# Fitting a minibinder to a MarR family regulator

A tyrosine sits on a loop of our target, just past a helix that ends in leucine and phenylalanine. Its ring offers a surface for packing, and its hydroxyl can form hydrogen bonds. The protein is a MarR family transcriptional regulator from Methanolacinia, possibly just one domain of it.

Target sequence: MQDILNKDIPLGGLFSIIYRSRNIYLNNSMNTTGLSQGQVFALITLSKENNITQDRIAELFYLDKGTVARAVRKLEDSGYICRTQDPDNRRAHRLSLTEKGEKILPYIKEIANKWDKDVCKGFSPEDLDKFNSLLRTICERSLLSAMEVPGYGDRL

Starting minibinder, 66 residues long: MSPRARRRLERVQERLRELYEGAEDGTYRAAVRAMFDGDPKTPEMQPPADELYVLMTIALLLLDDD

This is the structural model for those sequences.
């Protein structure tokens, strides 16, 4: 097995191996939470913009309101978020993280951090800094290529 | 959020809008359902879901850009 990775694998092949193996790790590690990717996005949104409506979540990602409503319902039923009535407008309902919701996000983040530590183990801080700088540039170029957005060839 | 981050977010949202409005065969809707209603044990990583995932990730990262 190690001998396969010692050959000259093209850059795209290396990214594919990393991407797929990391997804296997995340899928196995996240198994007990029961959260979908979309539910995690909603929780992260609430952690960044607390006390917002479900319409704000739909607006941010341009998602249909039914999809957001189902995700919010599942998160509420599971105890990750709660709904509060605006005291100045009794028809407006706002979403916020519960204590359980606030705790699950650091847990998810630690799962990702463990992978980062494991695959980067033994590298010097200087090497990691150089690698991260190059990787961020490659990510930006990859996003521009994949999006094919007019004018993104100019730096934004 | 910085003015630069706001302009970038608006462009990301416009692309998300184009995906929503351009989906004639239900492929985008299926990708959204897979992402939100899929089993976390085996996440849905379909080609349309990849673009949706990338755009939503960028939008969240831009919210932190102060």
């Amino acid at each position: 097995m190690q001998d396969i990775l010692n050959k000259d694998i093209p850059l795209g092949g290396l990214f594919s191996i990393i991407y797929r193996s990391r997804n296997i790790y995340l899928n196995n590690s996240m198994n007990t939470t029961g959260l979908s990717q979309g539910q995690v996005f909603a929780l992260i949104t609430l952690s960044k913009e607390n006390n917002i409506t479900q319409d704000r979540i739909a607006e941010l990602f341009y998602l249909d309101k039914g999809t957001v409503a189902r995700a919010v319902r599942k998160l509420e039923d599971s105890g990750y978020i709660c709904r509060t009535q605006d005291p100045d407008n009794r028809r407006a309902h706002r979403l916020s993280l519960t204590e359980k919701g606030e705790k699950i996000l650091p847990y998810i983040k630690e799962i990702a951090n463990k992978w980062d530590k494991d695959v980067c183990k033994g590298f010097s801080p200087e090497d990691l800094d150089k690698f991260n700088s190059l990787l961020r540039t490659i990510c930006e170029r990859s996003l521009l290529s994949a999006m094919e957005v007019p004018g993104y060839g100019d730096r934004l | 959020m910085s003015p630069r981050a706001r302009r970038r977010l608006e462009r990301v949202q416009e692309r998300l809008r184009e995906l929503y409005e351009g989906a004639e065969d239900g492929t985008y809707r299926a990708a959204v359902r897979a992402m939100f209603d899929g089993d976390p044990k085996t996440p849905e990583m379909q080609p349309p879901a990849d673009e949706l995932y990338v755009l939503m990730t960028i939008a969240l990262l831009l919210l932190d850009d102060d």

All structures and binding effects here are computed rather than measured, so they may be mistaken. Each round edits the best binder so far, called the reference, and edit positions always belong to the binder. The first reference is the starting design, which has no reliable placement on the target.

## Helix 2, the following loop and the flanking helices

We begin with F to H at position 36, in helix 2, where there are no trustworthy contacts to consult. How would you rate its effect on binding? Harmful, the prediction says, and the binder remains unplaced. Histidine is smaller and more polar than phenylalanine, so lost hydrophobic surface is a possible cause.

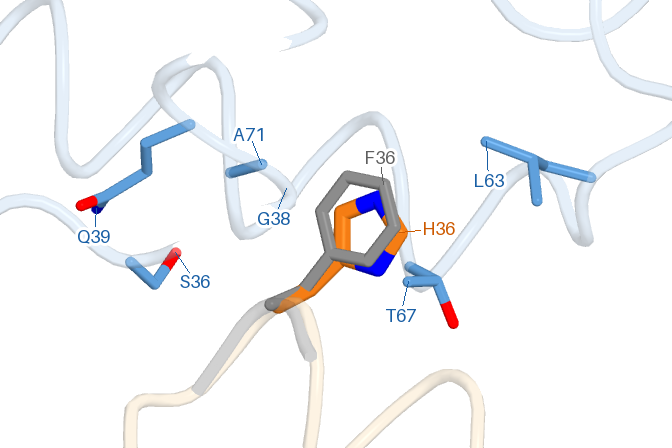
F to H at position 36, with the old side chain gray, the new one orange, and target residues including S36, Q39 and L63 blue. Dashes in these pictures mark polar contacts in a single prediction; the text goes by what most predictions agree on, which may be fewer bonds.

May I ask whether P to G at position 40, in a loop, is bad news for binding? It is predicted to be neither good nor bad. Glycine allows more backbone motion, but no clear pose emerges and the reference stays.

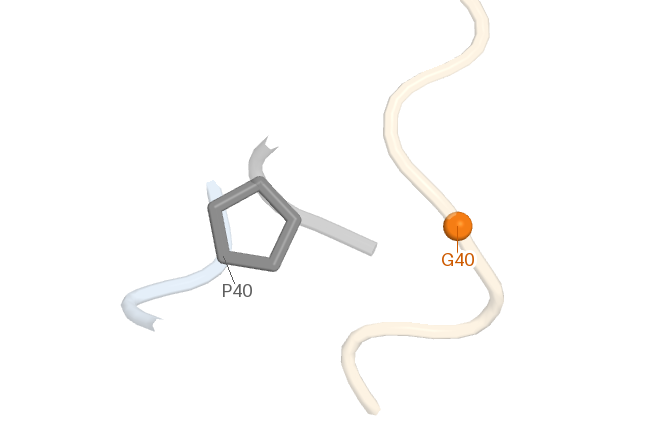
P to G at position 40, with the old binder laid onto the new pose and no target residue nearby.

Next come R to Q at position 4, in helix 1, and K to R at position 41, in the loop. Tighter, looser or the same? Predicted binding is about the same. Removing one positive charge and reshaping another leaves the placement unresolved, and neither edit is kept.

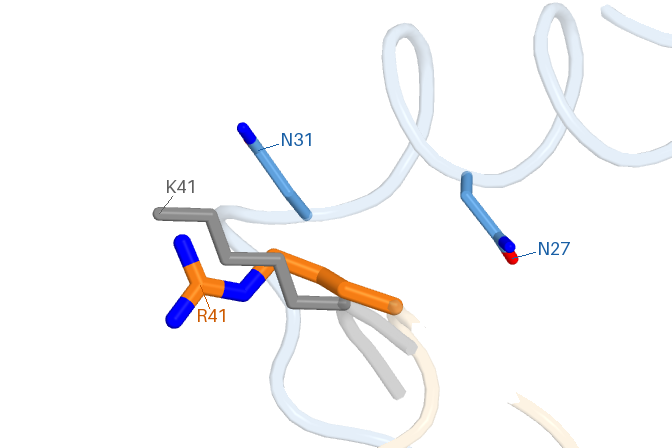
K to R at position 41, with target N27 and N31.

How would you rate R to Q at position 4 alone? Most likely neutral, by the computation. The pose is still uncertain, and the result suggests that the previous pair hides no large opposing effects.

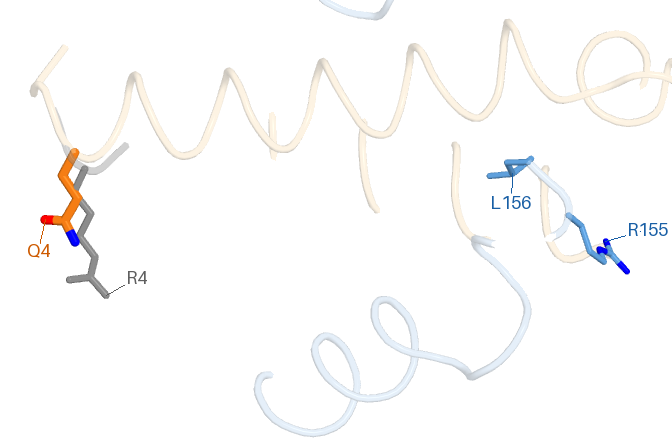
R to Q at position 4, with target R155 and L156.

Is L to F at position 16, in helix 1, bad news? No, the prediction hardly moves. The larger hydrophobic side chain does not settle the binder, and the starting design remains the reference.

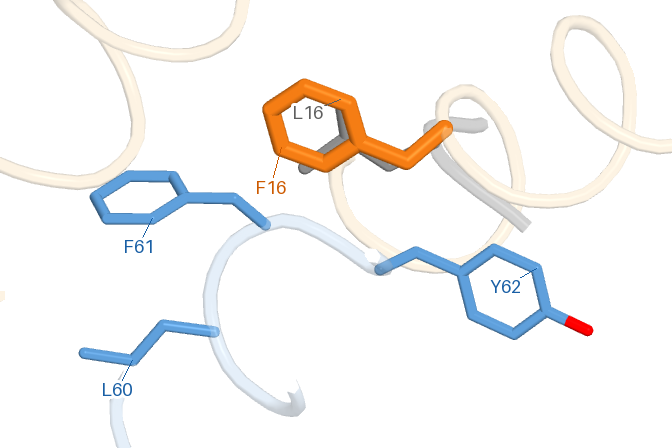
L to F at position 16, with target L60, F61 and Y62.

What is your verdict on Y to R at position 20, in helix 1, with I to P at position 58, in helix 3? Looser binding is predicted, again without a dependable pose. Proline lacks the backbone hydrogen that helps hold a helix together, but replacing the aromatic ring with a charge could also contribute.

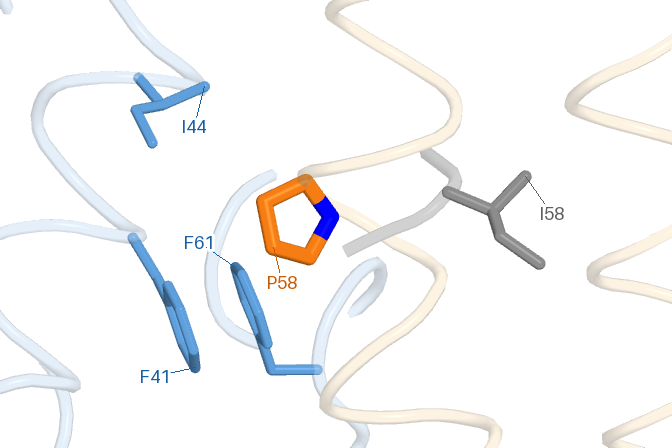
I to P at position 58, with the old binder laid onto the new pose beside target F41, I44 and F61.

How would you rate M to F at position 35, in helix 2 of this unplaced binder? Beneficial, according to the prediction, and the variant becomes the reference.

The binder now has a definite pose. Its F35 rests against target Q37, G38 and F41, with backbone hydrogen bonds to target S36 and G38. A rigid ring plausibly suits this patch, where glycine leaves room and F41 offers an aromatic partner.

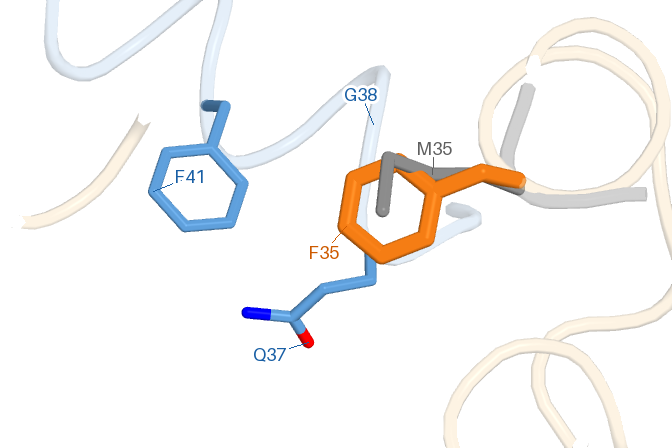
M to F at position 35, with target Q37, G38 and F41.

## Helices 1 and 3 and the target's aromatic patch

This round combines L to F at position 16 with M to L at position 56. Both old residues touch target F61, and binder M56 also meets target F41. Would you call the pair bad news? Yes, predicted binding weakens, and the pair is dropped.

Both new residues keep those partners, and binder F16 adds target Y62. Elsewhere, however, binder L9 loses target L60, binder Y53 loses target F41, and binder L60 loses target F61. The new shapes may shift the helices enough to disturb neighboring packing.

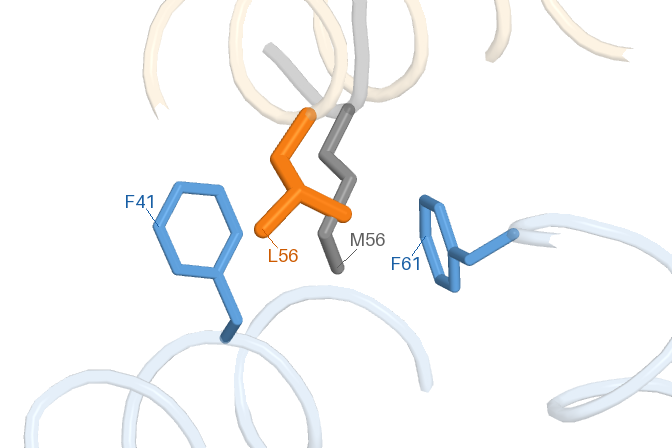
M to L at position 56, with target F41 and F61.

Now take L to I at position 16 and L to N at position 60. Binder L16 touches target F61, while binder L60 nestles among target F41, I44, T45, K48 and F61. Tighter, looser or unchanged? Far looser in the prediction, with no reliable pose left. Polar asparagine probably fits poorly in that largely hydrophobic pocket, though its effect cannot be separated from the isoleucine's.

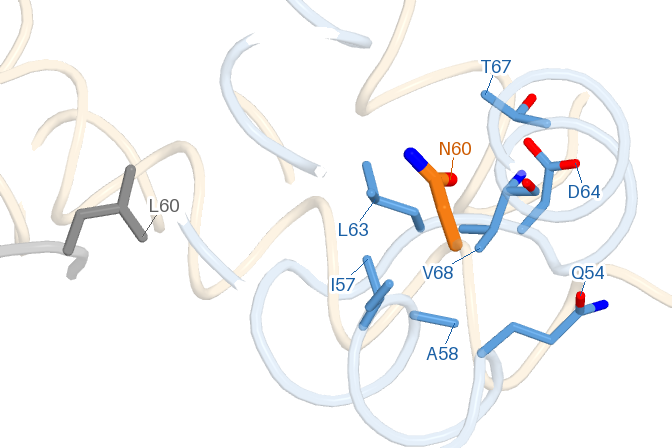
L to N at position 60, with the variant laid onto the earlier pose and target residues including I57, L63 and V68.

Binder R4 only grazes target D154 and R155. How would you rate R to K at position 4? Very harmful, the computation says, and the placement becomes uncertain. Lysine preserves the charge, and such faint contacts do not explain so large a drop. The reference keeps its arginine.

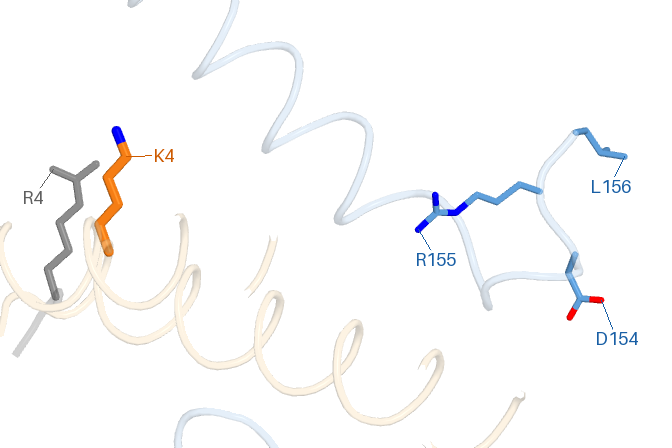
R to K at position 4, with target D154, R155 and L156.

## In and around helix 2

Consider E to D at position 21 with F to M at position 35. Binder E21 lies against target Y62, the loop tyrosine, and hydrogen bonds to it; binder F35 engages target S36 through G38 and F41. Is this bad news? Yes, binding is predicted to suffer, and the pose is no longer dependable.

Undoing the edit that first settled the binder may be explanation enough, although the shorter aspartate might also struggle to reach the tyrosine. Neither edit is kept.

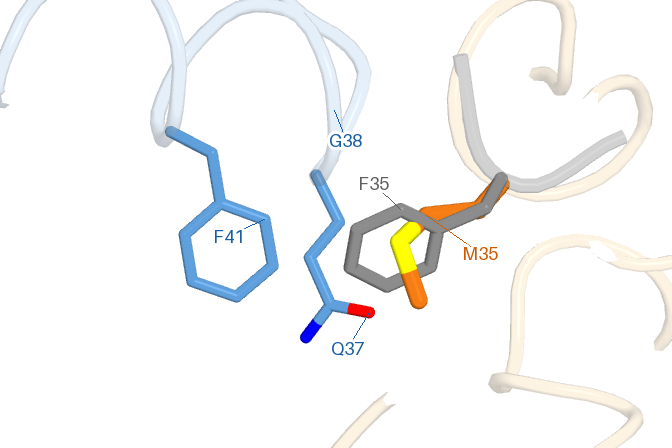
F to M at position 35, with target Q37, G38 and F41.

The next round makes V to A at position 32 and P to Y at position 48. Binder V32 just brushes target L63 and T67, and binder P48, in helix 3, has no consistent target contact. Your verdict? Much tighter, as modelled, and both edits join F35 in the new reference.

Binder A32 brushes the same residues and Y48 finds no lasting partner, so contacts do not account for the gain. Removing proline may steady helix 3, or alanine may favor the fold of helix 2, but neither edit is tested alone.

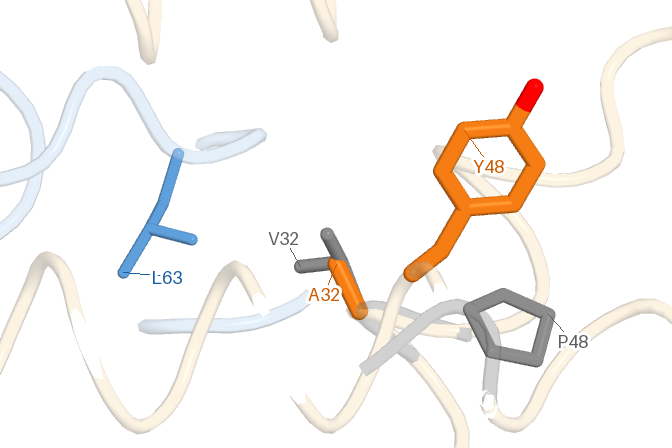
V to A at position 32 and P to Y at position 48, with target L63.

## Around target F41, and the binder's loop

Binder M56 spans target F41 and F61. How would you rate M to L at position 56 by itself? Harmful, by the prediction, so methionine stays. Leucine touches both rings, yet binder L9 again loses target L60. Unbranched, flexible methionine may fit between the rings in a way that lets the rest of the binder seat better.

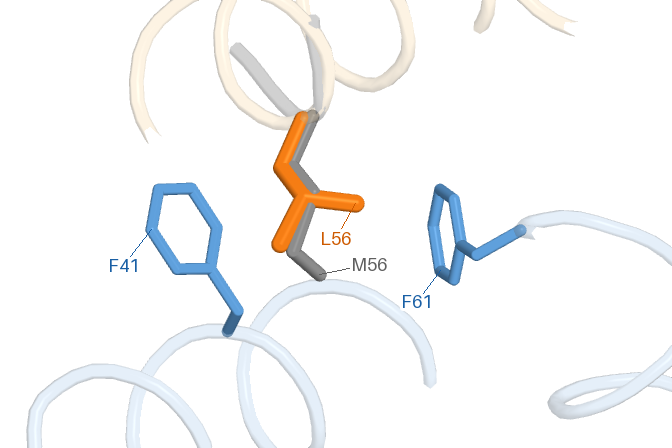
M to L at position 56 alone, with target F41 and F61.

Binder K41 has no regular partner on the target. Might K to Y at position 41 be bad news? Neither good nor bad, the computation says, and the reference stands. The tyrosine also stays unengaged, which probably explains the tolerance. Binder Y53 picks up target Q37 without evident benefit.

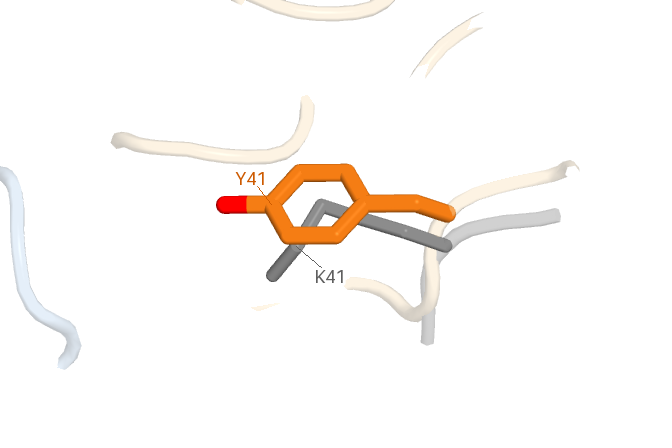
K to Y at position 41, with no target residue close enough to show.

Try Y to M at position 53 with M to L at position 56. Both old residues lean on target F41, and binder M56 also on target F61. Tighter, looser or the same? Looser is the prediction.

The replacements retain those contacts, but binder L9 parts from target L60, and binder L60 from target F61. Since leucine at position 56 is unfavorable alone, the loss cannot be pinned on position 53.

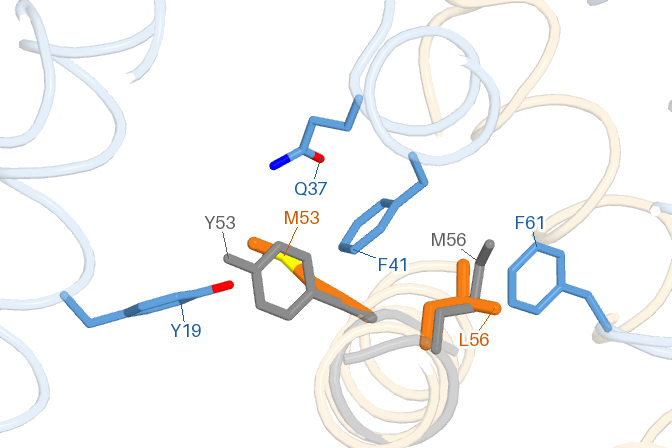
Y to M at position 53 and M to L at position 56, with target Y19, Q37, F41 and F61.

Now pair R to L at position 8 with F to M at position 35. Binder R8 makes no sustained target contact, while F35 sits against target Q37, G38 and F41. How would you rate the pair? Neutral for predicted binding, so the reference is unchanged.

Binder L8 stays unengaged. Binder M35 loses packing against target G38 but keeps the other contacts, including the backbone hydrogen bonds, and binder Y53 gains target Q37. Perhaps the ring matters less once A32 and Y48 are in the binder, though L8 could also be compensating.

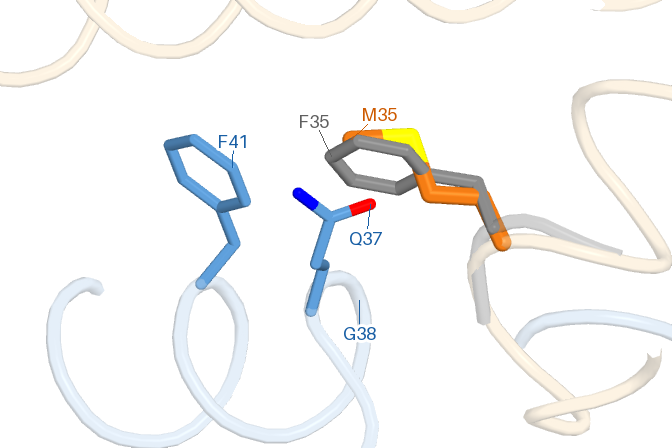
F to M at position 35, beside target Q37, G38 and F41.

Take Y to Q at position 53 and A to P at position 59, where the old residues touch target F41 and F61 respectively. May I ask whether this is bad news? Yes, very bad news for predicted binding.

Binder Q53 trades target F41 for a hydrogen bond to target Y19, and binder P59 touches target L60 and F61. Binder Q13 moves its hydrogen bond from the backbone of target L60 to that of E59, while target Y62 gains packing from binder L16 and loses it from E21. Proline may distort helix 3 and shift the interface, but the lost aromatic ring could matter too.

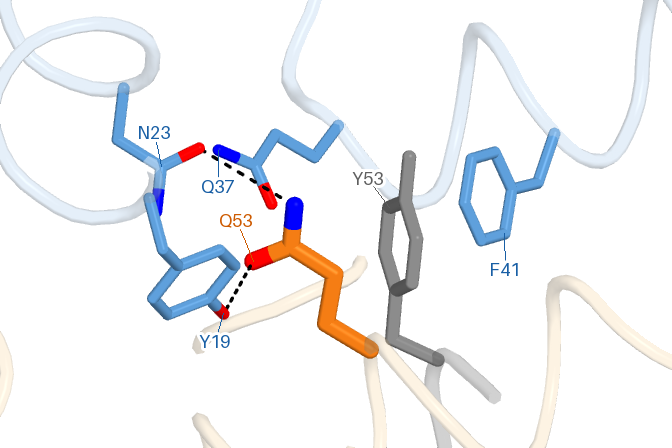
Y to Q at position 53, with target Y19, N23, Q37 and F41.

## The whole interface

The best design carries V to A at position 32, M to F at position 35 and P to Y at position 48. It has a well-defined modelled interface and is predicted to bind far better than the start.

Its sequence: MSPRARRRLERVQERLRELYEGAEDGTYRAAARAFFDGDPKTPEMQPYADELYVLMTIALLLLDDD

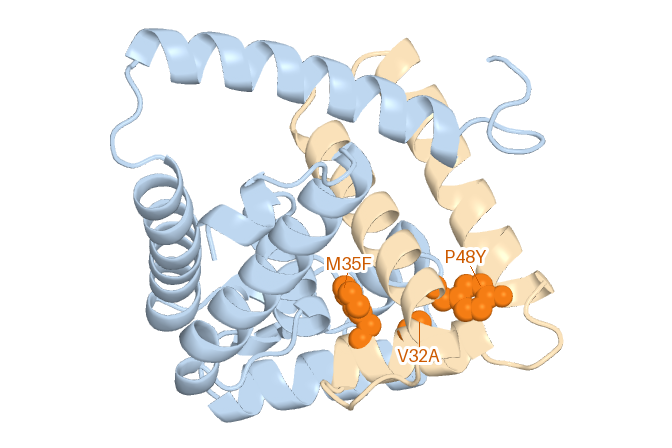
The final complex, with the target pale blue, the binder pale orange and side chains that differ from the start as orange spheres.

The predictions favor hydrophobic cover for target F41 and F61, supplied by binder L16, F35, Y53, M56, A59 and L60. Single edits support methionine over leucine at position 56, and phenylalanine at positions 35 and 36, although methionine at 35 is tolerated in one later variant. Alanine at 32 and tyrosine at 48 are favored as a pair, despite little direct contact.

Around this core, the model places hydrogen bonds from binder Q13, E21 and D50 to the target's L60 backbone, Y62 and Y19 respectively. Binder D37 and D64 form salt bridges with target R70 and K48. None of these polar positions is tested alone.

The predictions caution against lysine at position 4 and, on the evidence of paired edits, against proline within helix 3 or a polar side chain at position 60. They favor unbroken helices that lay well-fitting hydrophobic side chains against the target's aromatic rings, with polar partners around the rim.